# Recognition of a STAS/SEC14 domain by a nanobody

The target is a STAS/SEC14 domain-containing protein from Aequorivita, possibly represented here by a single domain.

Target sequence: MEPNNIKLSFGTARIYGNIVEIIIDEGTVFHQGSLKELFNLFDTHFPDENFGYISNRLNDYSIDLSPALYQSFHKNLTAVAALCYSEISYKNAMFEKAFYKHKPFDAFKDYDQAIKWIKTYL

Starting nanobody: QVQLVESGGGLVQPGGRLRLSCAASGFTRRLIMMQWYRQSPGTERELVAAILVGVDLTDYGDSVKGRFTISRDNAKTTVYLEMNSLKPEDTATYYCSAFRTLKVYWGRGTQVTVSS

Structure prediction before any mutation:
Amino acid sequence: MEPNNIKLSFGTARIYGNIVEIIIDEGTVFHQGSLKELFNLFDTHFPDENFGYISNRLNDYSIDLSPALYQSFHKNLTAVAALCYSEISYKNAMFEKAFYKHKPFDAFKDYDQAIKWIKTYL
Amino acid sequence: QVQLVESGGGLVQPGGRLRLSCAASGFTRRLIMMQWYRQSPGTERELVAAILVGVDLTDYGDSVKGRFTISRDNAKTTVYLEMNSLKPEDTATYYCSAFRTLKVYWGRGTQVTVSS
């Protein structure tokens, strides 16, 4: 397995098959420009293809998006997995899950479990 | 030093209203989520309301939905809990919590007592 490592203004993307993993940089405020950059990445690497998204929660960051933008989804994105490294991060992701109405979202502490879950939606 | 300070608690009659405030200070980075919890003696803390600060999405515990409203100021430094149609069952210490991705912070609590 050899992922493509892509540097973004707000973090790093790793792409393997039909899965994109995003690691947001420490201290980042993820905003509208970040979201646009992210969607452009999706269009470049998954043109007309379904893909899954792993939010790798290694770093501490925040989000500054309108509700509409926060809930906007790329048309070919099928599922989002939050990969969490502590009980606190896991519980925070599970609270976040309540706000996902249009795409499957779940939280995981185990990378292989997150991948397995994502693949059921590809 | 990071601090969360709740205020606005007190004694109120059934059917009454209260507005709780939670002032956040000392944070060098934006918060992701703020929440109100409550606890009566002998019980576990219960989630009352949550707001995703950056995106202003809200959710509520079933027992307060339709009666309580969580909101924040435009500067995102203070979060409010508007409590309407209060019942004796709402009597509890109300705690504010604030979340970053990897850390959680708690206030000291403010007492709300609903009785005739």
């Amino acid at each position: 397995m050899e992922p493509n490592n892509i540097k973004l203004s707000f973090g790093t993307a790793r792409i393997y098959g039909n899965i994109v993993e995003i690691i947001i940089d420490e201290g980042t405020v993820f905003h509208q420009g970040s979201l646009k950059e992210l969607f452009n990445l999706f269009d470049t690497h998954f043109p007309d293809e379904n893909f899954g998204y792993i939010s790798n929660r290694l770093n501490d960051y925040s989000i500054d998006l309108s509700p509409a933008l926060y809930q906007s989804f790329h048309k070919n994105l099928t599922a989002v997995a939050a990969l969490c490294y502590s009980e606190i991060s896991y519980k925070n992701a599970m609270f976040e899950k309540a706000f996902y109405k249009h795409k499957p979202f779940d939280a995981f502490k185990d990378y292989d479990q997150a991948i397995k879950w994502i693949k059921t939606y590809l | 030093q990071v601090q969360l300070v709740e205020s606005g608690g007190g004694l109120v009659q059934p059917g009454g209203r209260l507005r709780l405030s939670c002032a956040a200070s000392g944070f060098t980075r934006r918060l992701i989520m703020m929440q109100w919890y409550r606890q009566s003696p002998g019980t576990e803390r219960e989630l009352v309301a949550a707001i995703l600060v950056g995106v202003d999405l809200t959710d509520y515990g079933d027992s307060v939905k339709g009666r309580f409203t969580i909101s924040r100021d435009n500067a995102k430094t203070t979060v409010y809990l508007e409590m309407n149609s209060l019942k004796p069952e709402d009597t509890a210490t109300y705690y504010c919590s604030a979340f970053r991705t990897l850390k959680v912070y708690w206030g000291r609590g403010t007492q709300v007592t609903v009785s005739s």

All structures are models, and each effect on binding comes from a calculation rather than an experiment. Numbering runs sequentially along each chain, not by an antibody scheme.

The nanobody sits across a loop and neighbouring helices. Its CDR2 lies against the target's Leu65, Pro67, Tyr70, Gln71 and Phe99, while CDR3 gathers around the target's Asp60 and reaches Ile88 and Asn92. CDR1 touches the target's Tyr61, Ser62 and Phe95 and forms salt bridges with Glu26 and Asp64. Each variant is made from the best design so far, called the template, and compared with it.

## L57P

Leu57 in CDR2 packs against the target's Pro67, Tyr70, Gln71 and Phe99. Its replacement by proline is predicted to be harmless but no improvement, so leucine stays. Proline keeps only the Phe99 contact, and the binder's Gly54 loses a hydrogen bond. New contacts elsewhere, including binder Val55 with target Pro67, may compensate.

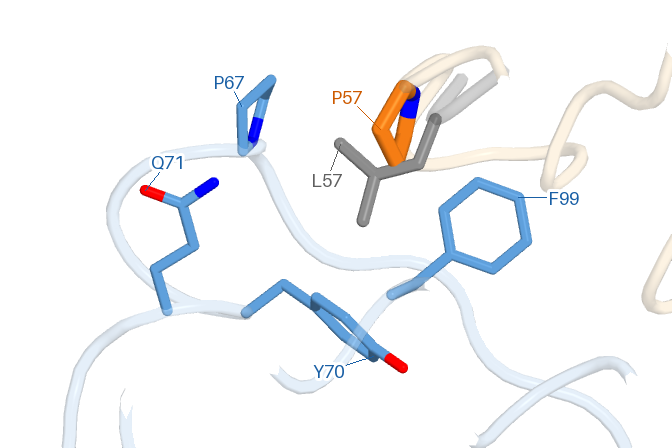
L57P, with the old side chain in gray, the new one in orange, and the target's Pro67, Tyr70, Gln71 and Phe99 in blue. The close-ups each come from a single predicted structure, whose polar contacts are dashed; some don't hold up in repeat predictions, and the text doesn't count them.

## V55I

Val55, also in CDR2, rests on the target's Leu65 and Tyr70. With isoleucine here, the nanobody is expected to be a weaker binder. No reliable pose emerges, so the cause is uncertain, but there may be no room for an extra carbon.

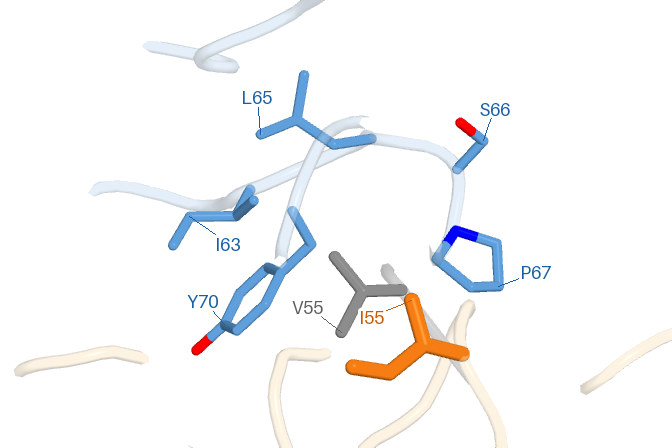
V55I beside the target's Leu65, Pro67 and Tyr70.

## L52R

The binder's Leu52 touches two aromatic rings, the target's Tyr70 and Phe99. When arginine takes its place, the modelled interface deteriorates. The complex cannot be modelled with confidence, perhaps because a charge is costly to bury between these rings.

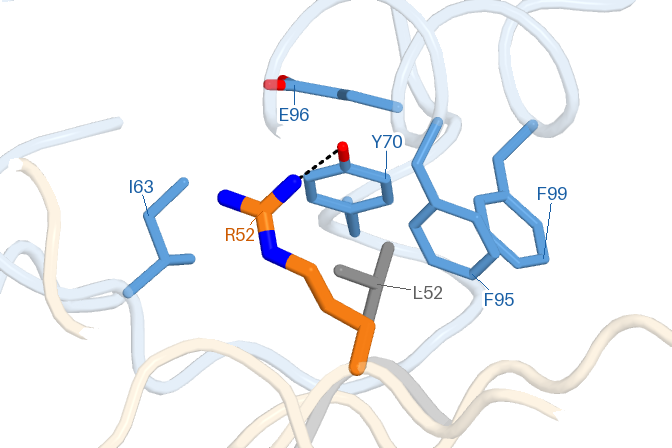
L52R with the target's Tyr70, Glu96 and Phe99.

## R100H

Arg100 in CDR3 packs on the target's Asp60 and forms a salt bridge with it. Histidine is predicted to be harmful. The binding geometry becomes uncertain; the rigid ring may be awkward to fit beside the aspartate.

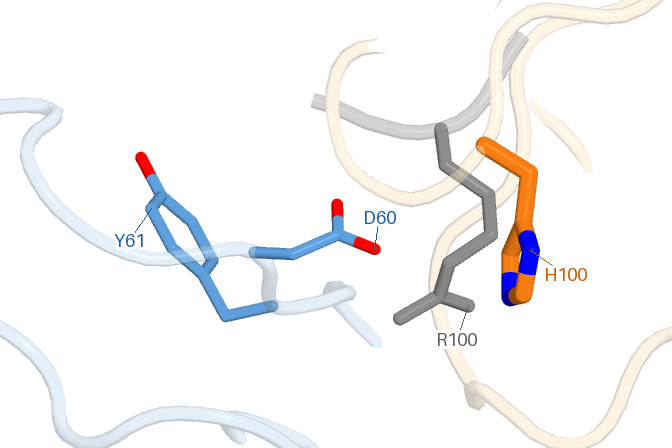
R100H, overlaid on the template's pose, near the target's Asp60 and Tyr61.

## T101G

Thr101 in CDR3 packs on the target's Asp60 and hydrogen-bonds to both that residue and the Tyr61 backbone. The glycine variant is expected to bind more weakly and has no well-defined pose. Removing the side chain probably sacrifices packing and loosens the loop.

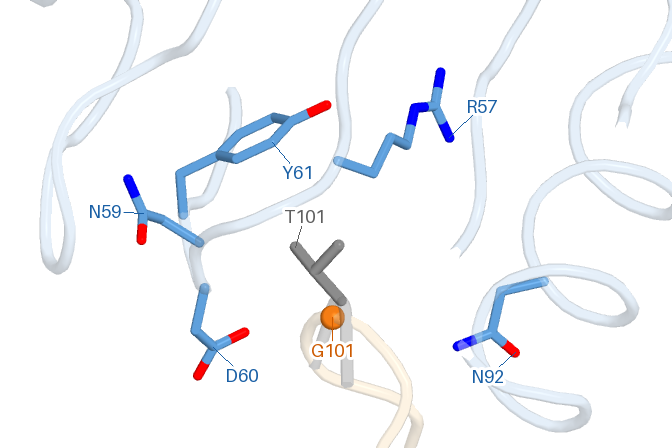
T101G, overlaid on the template's pose, with the target's Arg57, Asp60 and Tyr61.

## V55E

Glutamate replaces the binder's Val55, the neighbour of target Leu65 and Tyr70. The modelled interface deteriorates, leaving the docking in doubt. A longer, charged side chain plausibly suits this hydrophobic spot poorly.

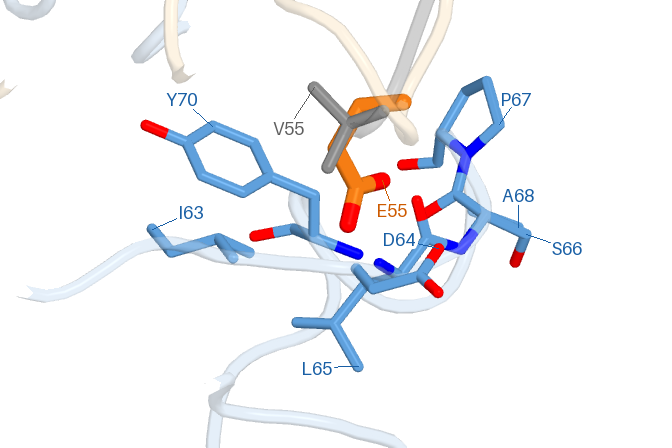
V55E, overlaid on the template's pose, near the target's Asp64, Leu65 and Tyr70.

## L57Y

Tyrosine replaces the binder's Leu57 on the patch formed by target Pro67, Tyr70, Gln71 and Phe99. The replacement is predicted to be harmful. No trustworthy placement is found, and the large ring may crowd the patch.

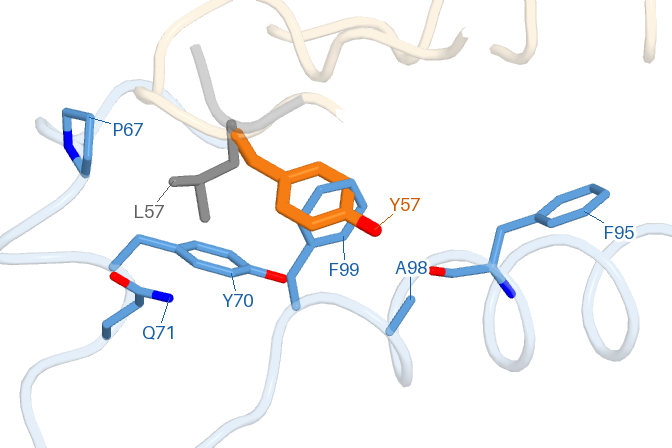
L57Y, overlaid on the template's pose, among the target's Pro67, Tyr70 and Phe99.

## T101R

The binder's Thr101, hydrogen-bonded to target Asp60 and Tyr61, becomes arginine. A weaker binder is expected, and the pose is unresolved. Although Asp60 offers an opposite charge, arginine may be too long, or repelled by the target's nearby Arg57.

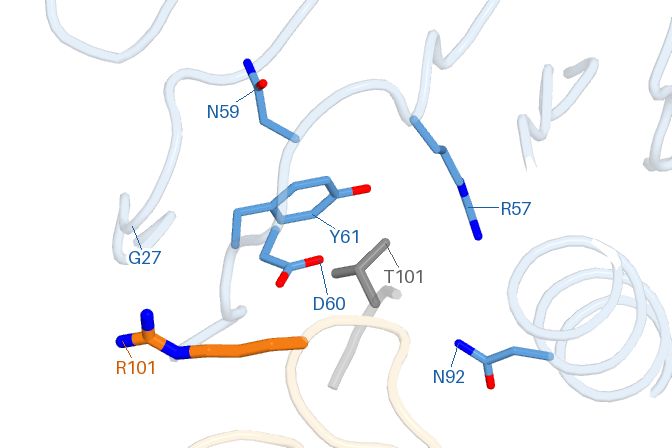
R101 of the T101R variant with the target's Arg57, Asp60 and Asn92.

## M33Q

Met33 in CDR1 lies against the target's Phe95. With glutamine the modelled interface deteriorates, and no dependable pose remains. The two side chains are similar in length, which suggests that a polar amide is a poorer partner for the ring.

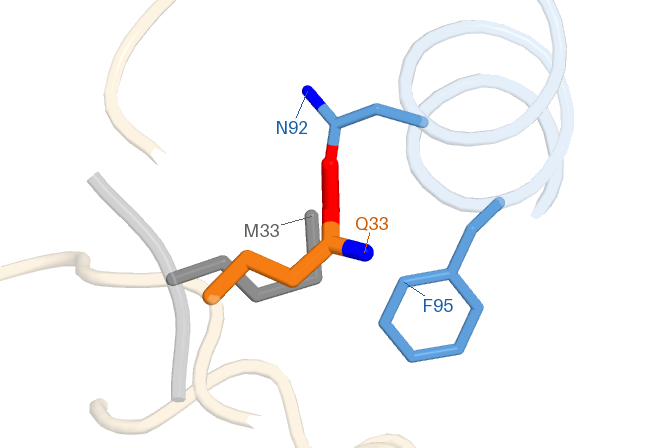
M33Q beside the target's Asn92 and Phe95.

## T101F

Phenylalanine takes the place of the binder's Thr101 against target Asp60 and Tyr61. This is predicted to be harmful. The model cannot settle on an arrangement, possibly because the ring is too bulky for the space along the target's loop.

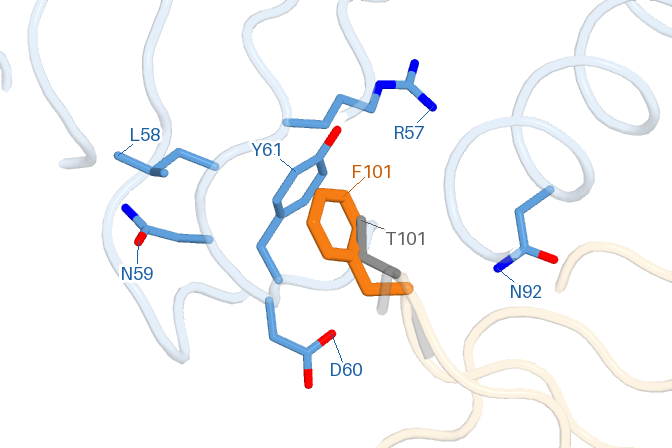
T101F, overlaid on the template's pose, with the target's Arg57, Asp60 and Tyr61.

## L57T

The binder's Leu57, which spans target Pro67, Tyr70, Gln71 and Phe99, is shortened to threonine. The variant is expected to be a weaker binder and lacks a credible pose. Since the compact proline is tolerated, polarity may matter more than lost length.

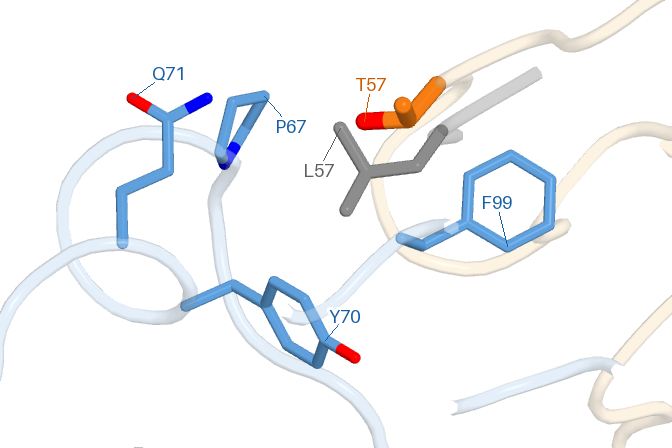
L57T facing the target's Pro67, Tyr70, Gln71 and Phe99.

## G54L

Gly54 in CDR2 makes a backbone-to-backbone hydrogen bond with the target's Leu65. On replacement by leucine, the modelled interface deteriorates and the orientation becomes unclear. So close an approach may require glycine's small size or its freedom of backbone angles.

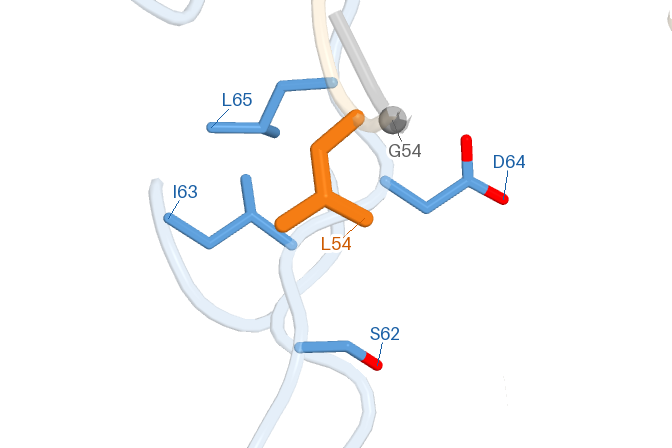
G54L, overlaid on the template's pose, along the target's Ser62 to Leu65.

## L57H

Histidine replaces the binder's Leu57 against target Pro67, Tyr70, Gln71 and Phe99. It is predicted to be harmful, with no convincing pose. Taken together, the variants here suggest a preference for nonpolar, aliphatic side chains.

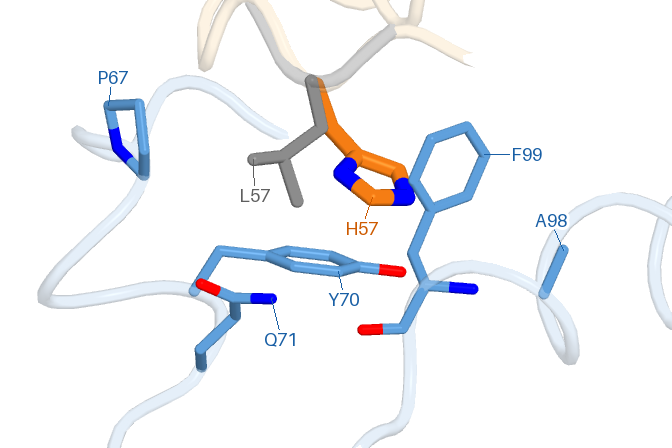
L57H, overlaid on the template's pose, near the target's Pro67, Tyr70 and Phe99.

## T101I

Isoleucine replaces the binder's Thr101, the hydrogen-bonding partner of target Asp60 and Tyr61. The modelled interface improves greatly, and this variant becomes the template.

Ile101 packs on the target's Arg57, Asp60 and Tyr61, while its backbone hydrogen-bonds to Asp60, Ser89 and Asn92. Elsewhere, the binder's Met33 gains contacts with target Glu96 and Phe99, although Val55 leaves target Leu65. Isoleucine keeps threonine's branched shape but is larger and nonpolar. It probably fills a space that glycine leaves empty and that arginine and phenylalanine overfill, seating the CDR3 backbone against the helix.

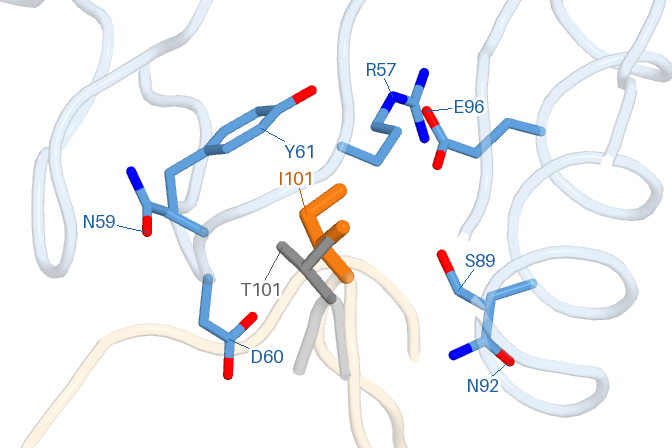
T101I among the target's Arg57, Asp60, Tyr61, Ser89 and Asn92.

## I32R

In the new template, Ile32 of CDR1 touches the target's Ser62. Arginine here is expected to give a weaker binder. It packs on target Tyr61 and Ile63 and forms a salt bridge with Glu96, but also approaches the positively charged Arg57. That repulsion, and a lost backbone hydrogen bond from binder Leu102 to target Asp60, may outweigh the gains.

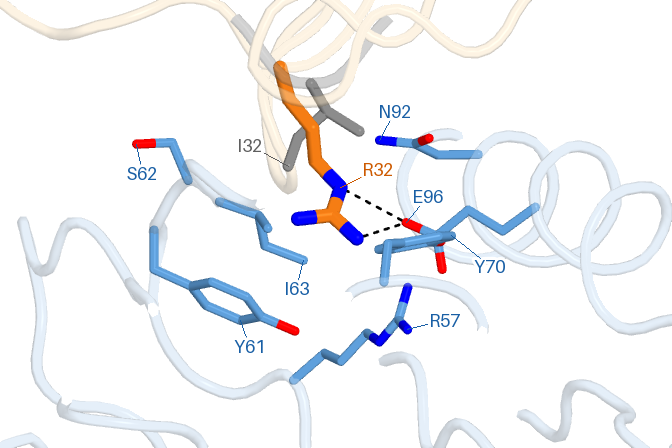
I32R with the target's Arg57, Tyr61, Ile63 and Glu96.

## F99R

The binder's Phe99, in CDR3, packs on the target's Asn92 and Phe95. Arginine is predicted to be helpful and is carried forward. It keeps both contacts and adds a hydrogen bond to Asn92, while framework Leu47 now reaches target Phe95. A long side chain with a polar tip seems to suit a site where an amide adjoins an aromatic ring.

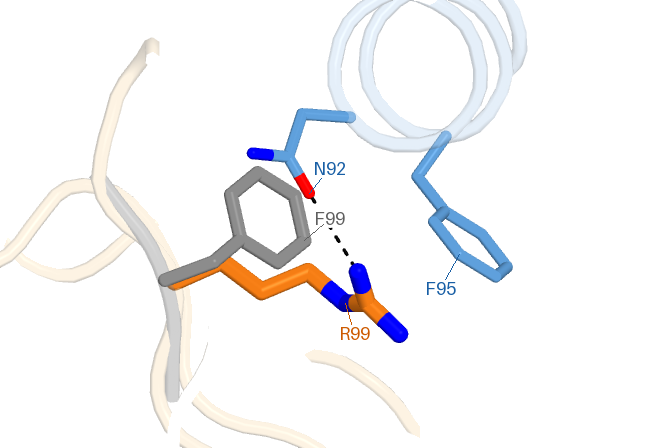
F99R beside the target's Asn92 and Phe95.

## R100S

The binder's Arg100 still forms its salt bridge with target Asp60, and its backbone now bonds to Asn92. With serine, the nanobody is expected to be a stronger binder, and the template takes on this replacement.

Ser100 hydrogen-bonds to Asp60 and retains the Asn92 bond. The binder's Ile32 gains a contact with target Glu96, and its Leu102 with target Leu58, while the salt bridge between binder Arg29 and target Glu26 disappears. Positive charge is evidently dispensable at position 100. A small hydrogen-bond donor may let the loop settle better, though histidine was tried only on the earlier template.

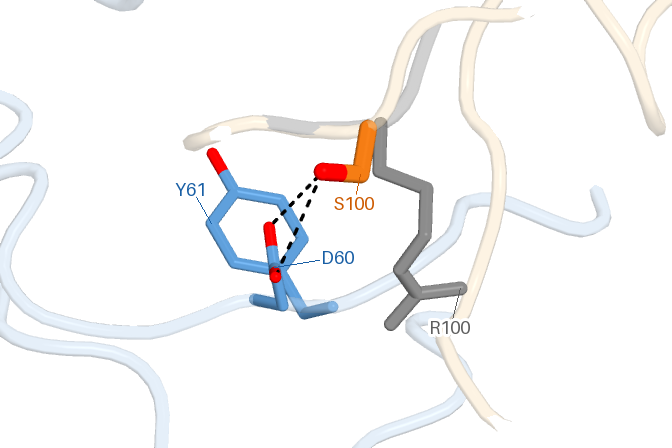
R100S next to the target's Asp60 and Tyr61.

## L52F

Phenylalanine replaces Leu52 of CDR2, which lies on the target's Tyr70 and Phe99. The modelled interface is essentially unchanged, so leucine stays. The ring adds contacts with target Ile63 and Glu96, but the binder's Met33 loses Glu96, a trade that may cancel the benefit.

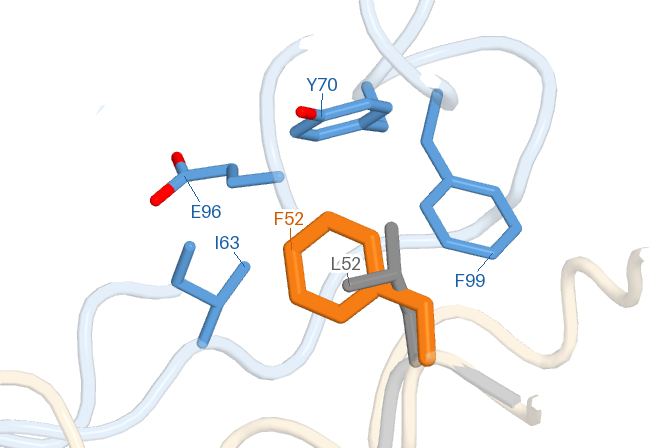
L52F among the target's Ile63, Tyr70, Glu96 and Phe99.

## L102E

Leu102 in CDR3 packs along the target's Leu58, Asn59 and Asp60, with a backbone hydrogen bond to Asp60. Glutamate is predicted to be harmful and is not kept. The backbone bond survives, but the Leu58 and Asn59 contacts vanish, and the new carboxylate sits near Asp60, where repulsion is likely.

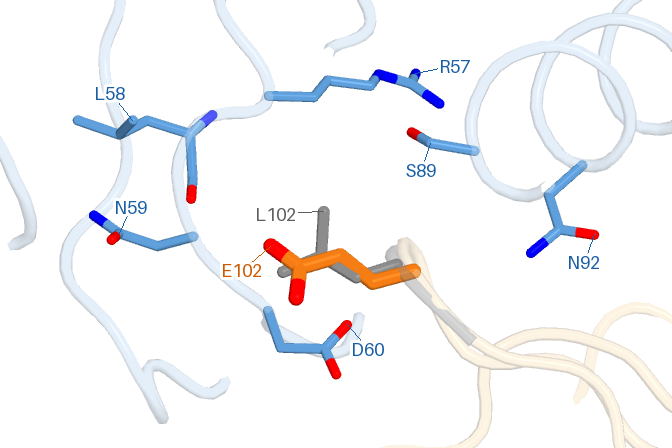
L102E with the target's Leu58, Asn59 and Asp60.

## What the target asks of a binder

The best design carries F99R/R100S/T101I. Its interface is confidently modelled, and it is expected to bind much more strongly than the starting nanobody.

Final nanobody: QVQLVESGGGLVQPGGRLRLSCAASGFTRRLIMMQWYRQSPGTERELVAAILVGVDLTDYGDSVKGRFTISRDNAKTTVYLEMNSLKPEDTATYYCSARSILKVYWGRGTQVTVSS

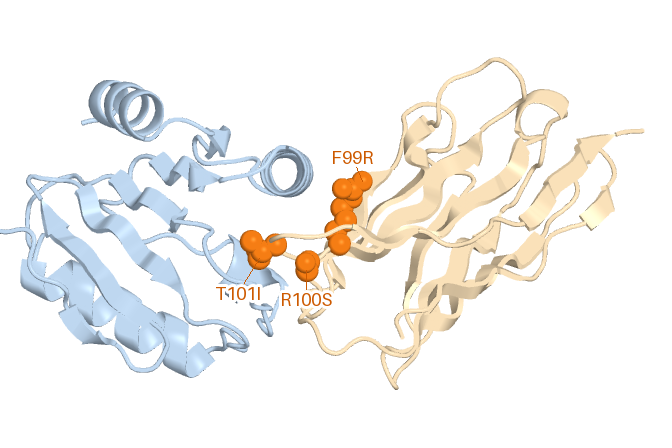
The final complex, with the target in pale blue, the binder in pale orange and the replaced side chains as orange spheres.

The predictions favor a CDR3 whose backbone bonds to the target's Asp60, Ser89 and Asn92. The largest gain comes from a medium-sized, branched hydrophobic residue, isoleucine, at binder position 101. Around it, they favor arginine at 99 for target Asn92 and Phe95, a small serine at 100 for Asp60, and leucine at 102 along the target's loop.

On the patch around the target's Tyr70, Phe95 and Phe99, they favor nonpolar binder residues: methionine at 33, leucine or phenylalanine at 52, valine at 55, and leucine or proline at 57. Glycine at 54 preserves the close approach to target Leu65.

The models argue against polar or charged groups on that patch, extra bulk at binder positions 54 and 55, and glycine or very large residues at 101. They also disfavor like charges near the target's Arg57 and Asp60, even when a new salt bridge comes with them.